Researcher: The binder covers a mostly helical surface of a MazG-like family protein from Effusibacillus, where nonpolar patches lie among charged side chains.

Target: MTVRDTQKELDIAKNIKMIEWLKTEVVETVAVLFRGFQQGSETLLKGGLANLVVLSYLMARRLGMRYSQFDSQIREQIRQNLEMDDAFFDWREDLSILEEHFQNKK

Starting binder, 78 residues: SFEALPELLRKMPFNFRRRLAKVIAAIRKLAEAIANGESEEEIQKRISKVIKALEKAVKVLKKDIGELDEIIDELENQ

Computed backbone of the complex, before any changes:
């Protein structure tokens, strides 16, 4: 194995570790949310929800997306959810407000 | 015999998949308890089991990260 091959293997291992760490944090945050609902803790719920958003952006970067690309993906997902019959019908007003929020930010 | 990184990468998905299956099973039992109108005490017990399953999945992922750290250390020292 050459010096270049060793450096490539090191870069791969470090990137995989970053992704695994983020996967771990997402799973932990879901556990925090369940605990927040169980305890009625607004602090745990607010922190957990915000952390899921932060972790999603960090993961998108690790997967090769720029933050602006991920913002566009979120806008497209909101649009797709608004177009779905039945699944998000009761959420249409909330989703429209969320869509407007993302338009005004980016 | 084998390079440590390829061997770890091969087993990591199976480690997580097994724990994910246990999380899904715990969530299903919680959903059944709710649908059957079981007591608040039983529902809280099922929620605690979901939390525990999630925490066990975290432990397995952290073990895999620890093995990655060892490989990174070896590569950096060479």
């Amino acid at each position: 194995m050459t010096v270049r091959d060793t450096q490539k293997e090191l870069d791969i291992a470090k990137n995989i570790k970053m992704i695994e760490w983020l996967k771990t944090e997402v799973v932990e945050t879901v556990a925090v949310l369940f605990r927040g609902f169980q305890q009625g803790s607004e602090t745990l719920l607010k922190g957990g929800l915000a952390n899921l958003v932060v972790l999603s952006y960090l993961m998108a970067r690790r997967l090769g997306m720029r933050y602006s690309q991920f913002d566009s993906q979120i806008r497209e997902q909101i649009r797709q959810n608004l177009e779905m019959d039945d699944a998000f019908f009761d959420w249409r007003e909330d989703l429209s407000i969320l869509e407007e929020h993302f338009q005004n930010k980016k | 015999s084998f390079e440590a990184l390829p061997e770890l990468l091969r087993k990591m998905p199976f480690n997580f998949r097994r724990r994910l299956a246990k999380v899904i099973a715990a969530i299903r039992k919680l959903a059944e308890a709710i649908a059957n109108g079981e007591s608040e005490e039983e529902i809280q017990k099922r929620i605690s089991k979901v939390i525990k399953a999630l925490e066990k999945a975290v432990k397995v992922l952290k073990k895999d990260i620890g093995e990655l750290d060892e490989i990174i250390d070896e590569l950096e020292n060479q």

Modeller: The binder's second helix supplies most contacts, running from target Q38 and F34 down to L10 and T6. All structures and outcomes here are computed, so experiments could show something different.

Researcher: How does the mutant L5->G + M12->K + E55->D alter the interaction?

Modeller: The predicted interaction is diminished. Binder helix 1 loses packing from L5 on target E9 and A13, and from M12 on target E20. D55 keeps the salt bridge to target R35 but sits near the like-charged E28. Any of these could contribute.

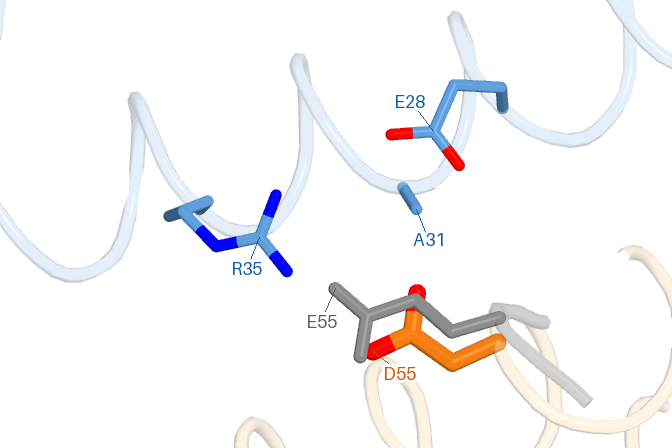
Binder E55->D beside target E28, A31 and R35, with the old side chain gray, the new one orange and target residues blue. Dashes in these pictures mark polar contacts in a single prediction; the discussion ignores those that don't recur across predictions.

Researcher: Does M12->R + A57->Y reduce binding?

Modeller: Yes, predicted binding falls. Y57 gains packing on target V27, but R12, despite its complementary charge, finds no lasting contact to replace methionine's with target E20. The starting design remains the current lead.

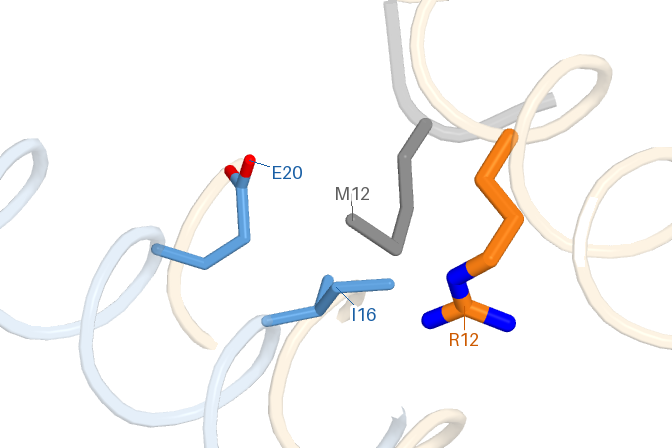
Binder M12->R with target I16 and E20.

Researcher: Is M12->T + L54->W + I65->W a gain or a loss?

Modeller: Seemingly a large loss, with no reliable complex predicted. L54 lay against target V30, A31 and F34, and I65 against K17, E20 and W21. Tryptophans may crowd those sites, though M12's packing is also at stake.

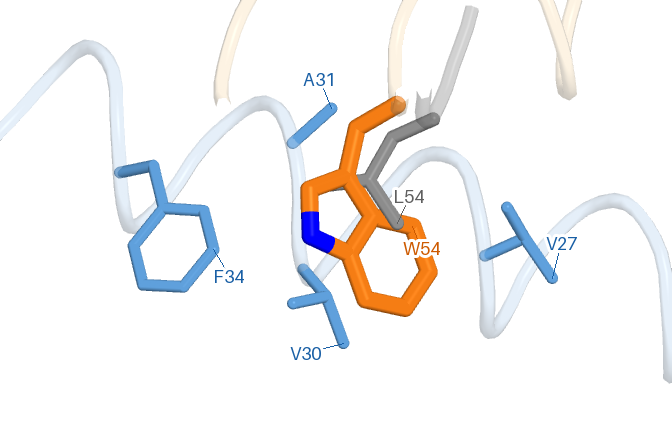
Binder L54->W with target V27, V30, A31 and F34.

Researcher: What does I72->M + L75->I do?

Modeller: It leaves the predicted interaction about the same, and is not kept. M72 still covers target L10, A13 and K14, though not K17, while I75 holds only L10, releasing T6 and E9. This end apparently tolerates some nonpolar exchanges.

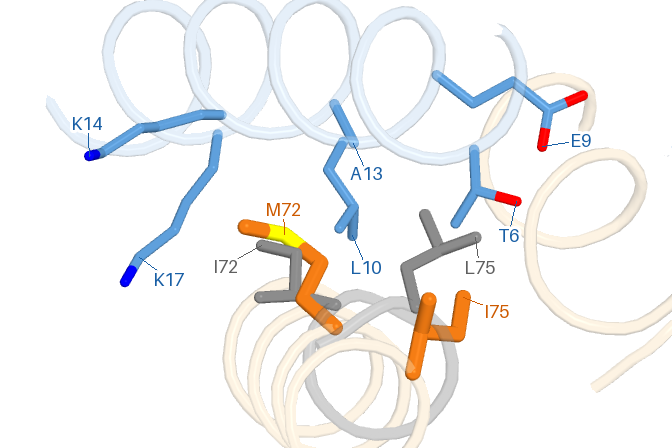
Binder I72->M + L75->I with target T6, E9, L10, A13, K14 and K17.

Researcher: Does I72->D alone weaken binding?

Modeller: Yes, sharply in the prediction, which gives no dependable placement. Isoleucine covered target L10, A13, K14 and K17. Those lysines might seem to invite an acid, but the site probably needs nonpolar contact with their carbon chains, and burying a charge is costly.

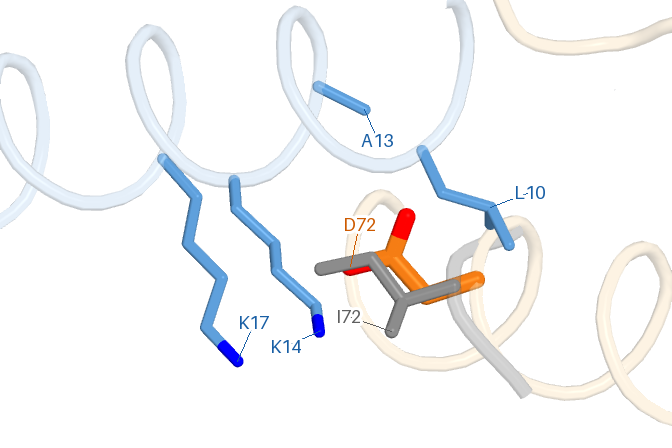
Binder I72->D with target L10, A13, K14 and K17.

Researcher: How would you judge Q44->D + I51->V + L68->K?

Modeller: A large predicted loss, leaving the binder's position uncertain. Q44 hydrogen-bonded to target Q38, I51 rested on F34 and R35, and L68 on I16 and K17. Valine offers less surface, and K68 might repel target K17, but the effects cannot be separated.

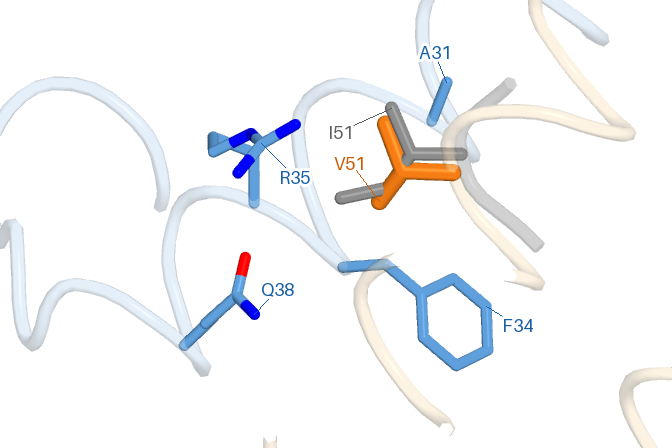
Binder I51->V with target A31, F34, R35 and Q38.

Researcher: How does P6->Y change the interaction?

Modeller: The modelled interaction is enhanced, making this mutant the current lead. Proline only grazed target E9, whereas tyrosine hydrogen-bonds to it. Removing proline may also steady helix 1. Contacts shift elsewhere too, with binder K62 gaining a salt bridge to target E28.

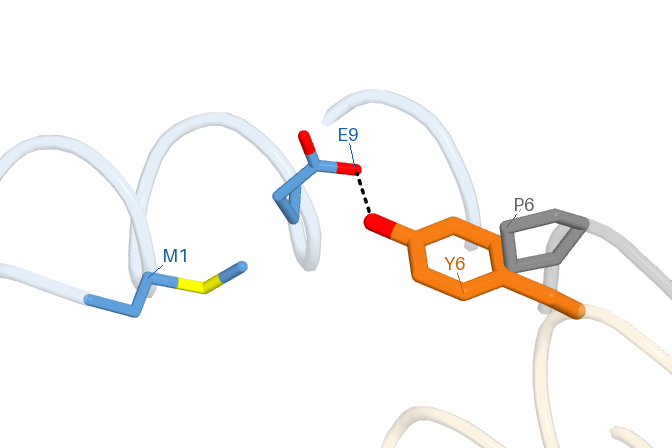
Binder P6->Y with target M1 and E9.

Researcher: Does L68->E + I72->V + E76->K cost binding?

Modeller: Yes, heavily, with no convincing complex predicted. L68 lay on target K17, I72 on A13 and K14, and E76 paired with K14. The replacements reduce nonpolar surface and reverse that pairing charge, both plausible causes.

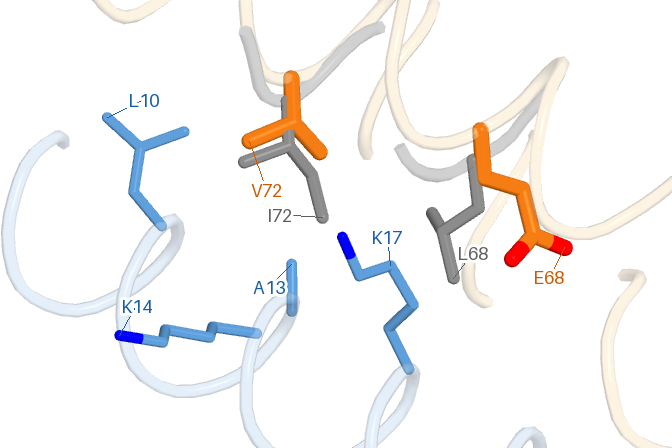
Binder I72->V + L68->E with target L10, A13, K14 and K17.

Researcher: Which way does F2->L + V50->N go?

Modeller: Toward a predicted loss. Position 2 trades target T6 for M1. N50 still meets target F34, but a polar amide probably suits that ring less than valine does.

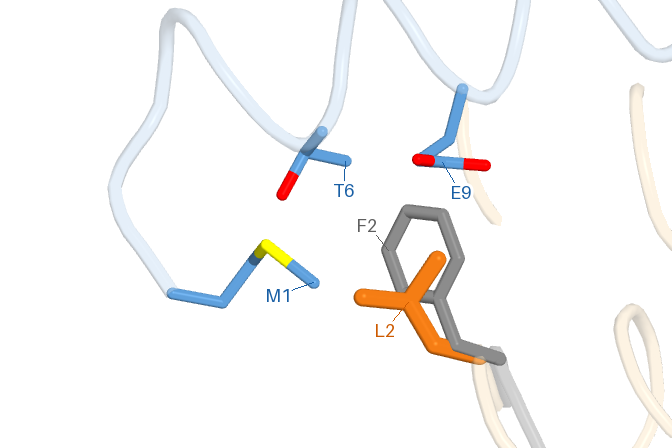
Binder F2->L with target M1, T6 and E9.

Researcher: What is the effect of V58->H + I65->K + L68->E?

Modeller: The predicted interaction is greatly diminished, with no trustworthy arrangement. V58 sat against target T24, V27 and E28, I65 against E20 and W21, and L68 against K17. Making all three polar likely disrupts the nonpolar stripe along helix 2.

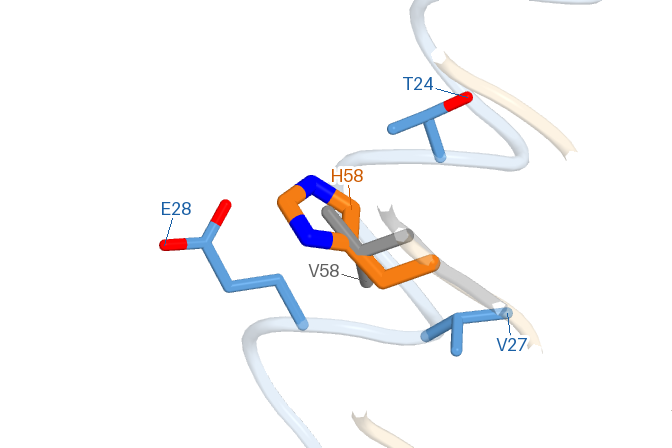
Binder V58->H with target T24, V27 and E28.

Researcher: Does L30->Y + L54->A reduce binding?

Modeller: No, predicted binding increases, and this becomes the current lead. Y30 settles against target F34, which leucine hardly reached. A54 keeps target A31 but gives up V30, and binder I47 gains F34. Alanine may make room for closer packing, though neither replacement appears alone.

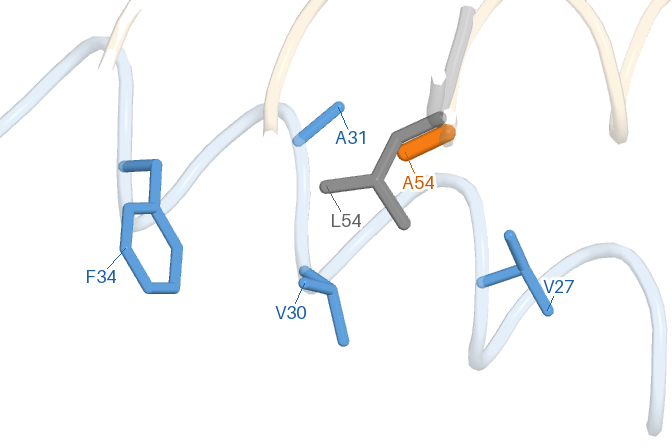
Binder L54->A with target V27, V30, A31 and F34.

Researcher: Is the mutant Y30->Q + K62->Q + L75->M a gain or a loss?

Modeller: A loss, by the prediction. Q30 largely lets go of target F34, and Q62 forfeits the salt bridge to E28 and most contact with T24. M75 keeps target L10, so the glutamines are the likelier causes.

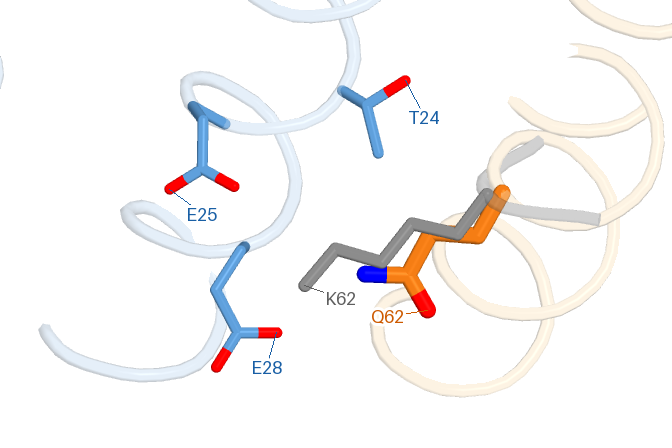
Binder K62->Q with target T24, E25 and E28.

Researcher: How does P13->E + L61->M + K62->R affect the interaction?

Modeller: It is enhanced in the model, and all three enter the current lead. M61 adds target K23 to its contact with T24. R62 gives up T24 packing, but its broad charged group bridges target E25 as well as E28. Position 13 has no lasting target contact either way, so any effect there is probably indirect.

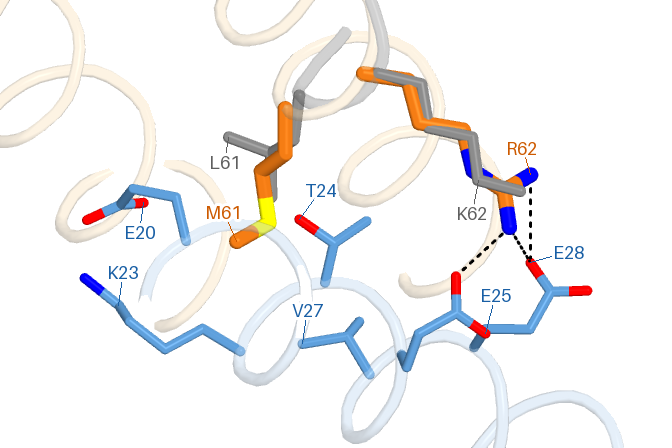
Binder K62->R + L61->M with target E20, K23, T24, E25, V27 and E28.

Researcher: Does S48->T lower binding?

Modeller: No, predicted binding holds. Either hydroxyl hydrogen-bonds to target Q38, and the extra methyl brings no evident benefit. Serine stays.

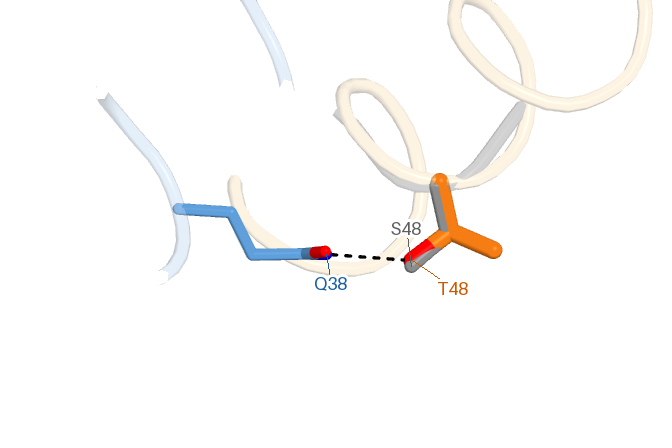
Binder S48->T with target Q38.

Researcher: What is your view of F2->W + S48->T?

Modeller: Seemingly a wash in the prediction, so it is not adopted. T48 again holds target Q38. W2 spreads over target T6, E9 and L10 but loses a backbone hydrogen bond to E9, while binder L68 and I72 shed contacts, perhaps offsetting the larger ring.

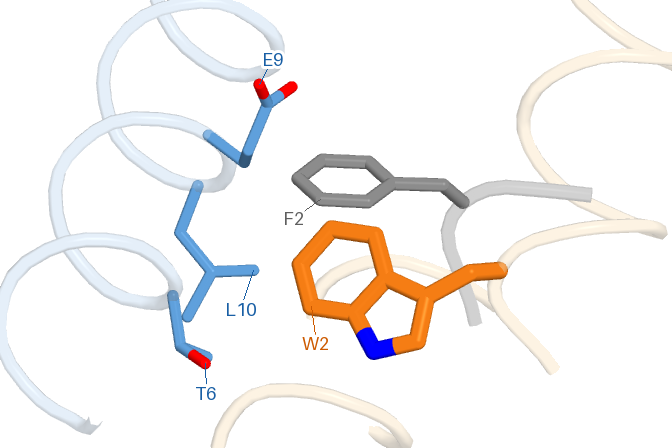
Binder F2->W with target T6, E9 and L10, the old binder overlaid on the new pose.

Researcher: What happens with F16->M + V50->T + R62->Q?

Modeller: The computed interaction is diminished. M16 and T50 retain target K23 and F34 respectively, but Q62 loses the salt bridges to target E25 and E28. That is the clearest contact change, although the other replacements may share the cost.

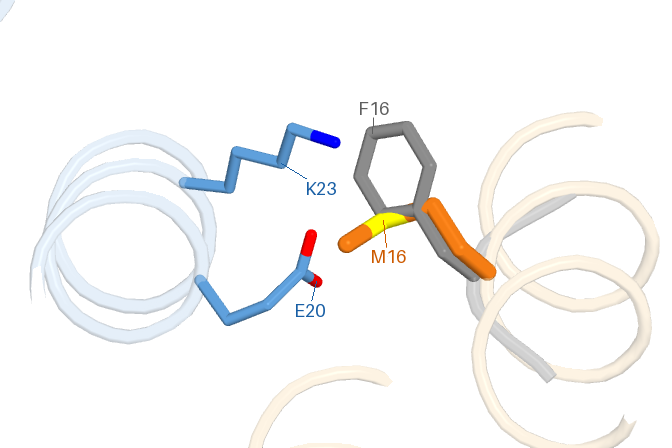
Binder F16->M with target E20 and K23.

Researcher: Does F2->L + I47->Y reduce binding?

Modeller: Yes, it is expected to. Y47 keeps target F34 and Q38 and adds a hydrogen bond to the F34 backbone. However, L2 loses the backbone bond to target E9, and binder L68 leaves target A13 and I16. Both L2 mutants fare worse, though each carries another replacement.

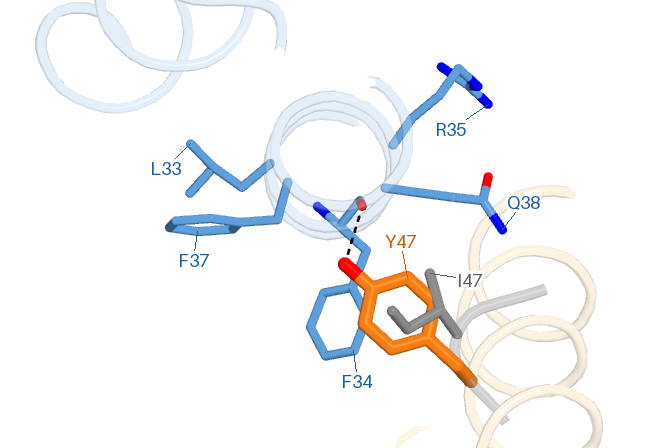
Binder I47->Y with target L33, F34, R35, F37 and Q38.

Researcher: Is M61->L + R62->T + I65->N a gain or a loss?

Modeller: Seemingly neither in the prediction, and the current lead stands. L61 releases target K23 and T62 loses both salt bridges. N65 leaves target K17 but keeps E20 and hydrogen-bonds to T24, which may compensate. The bridges are therefore not indispensable.

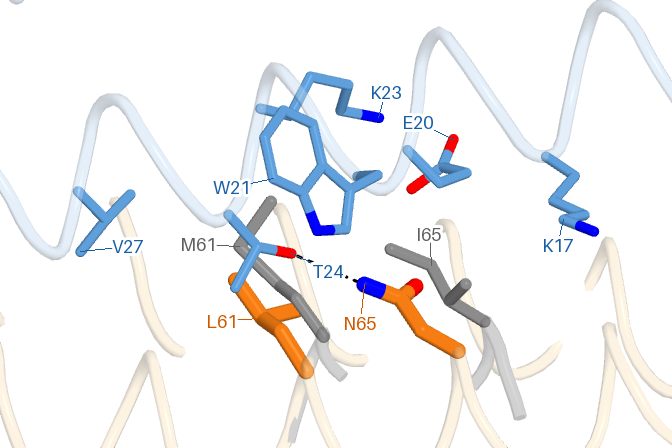
Binder I65->N + M61->L with target K17, E20, W21, K23, T24 and V27.

Researcher: Which design is best overall?

Modeller: The one carrying P6->Y + P13->E + L30->Y + L54->A + L61->M + K62->R. It is predicted to bind far better than the start, with a confidently modelled interface.

Final binder: SFEALYELLRKMEFNFRRRLAKVIAAIRKYAEAIANGESEEEIQKRISKVIKAAEKAVKVMRKDIGELDEIIDELENQ

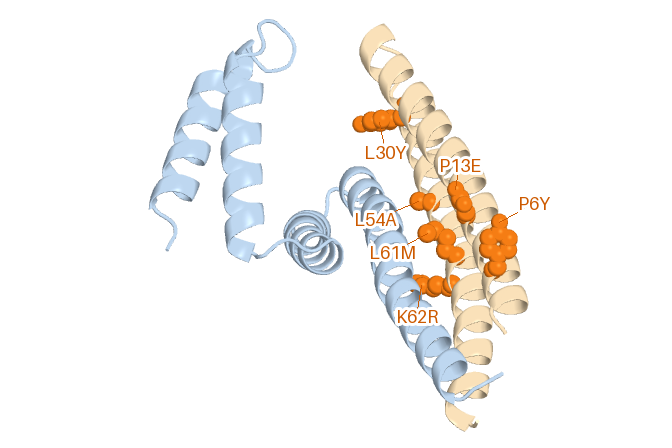
The final complex, target pale blue and binder pale orange, with side chains that differ from the start as orange spheres.

Researcher: What does this target want from a binder?

Modeller: The predictions favor a largely nonpolar stripe along helix 2. Binder I47, V50 and I51, joined by Y30 from helix 1, surround target F34, with small A54 against A31. Binder V58, M61, I65, L68, I72 and L75 continue toward target L10.

Alongside, they favor complementary polar groups: binder E55 with target R35, R62 with E25 and E28, D69 with K17, E76 with K14, and a hydroxyl at 48 for Q38. On helix 1, they favor an aromatic at 2, methionine at 12 and tyrosine at 6, although tyrosine's hydrogen bond does not persist in the final model.

The clearest thing to avoid is aspartate at 72. Charges at 65 or 68, tryptophans at 54 and 65, and glutamine at 62 also look unfavorable, though that evidence comes only from combined replacements.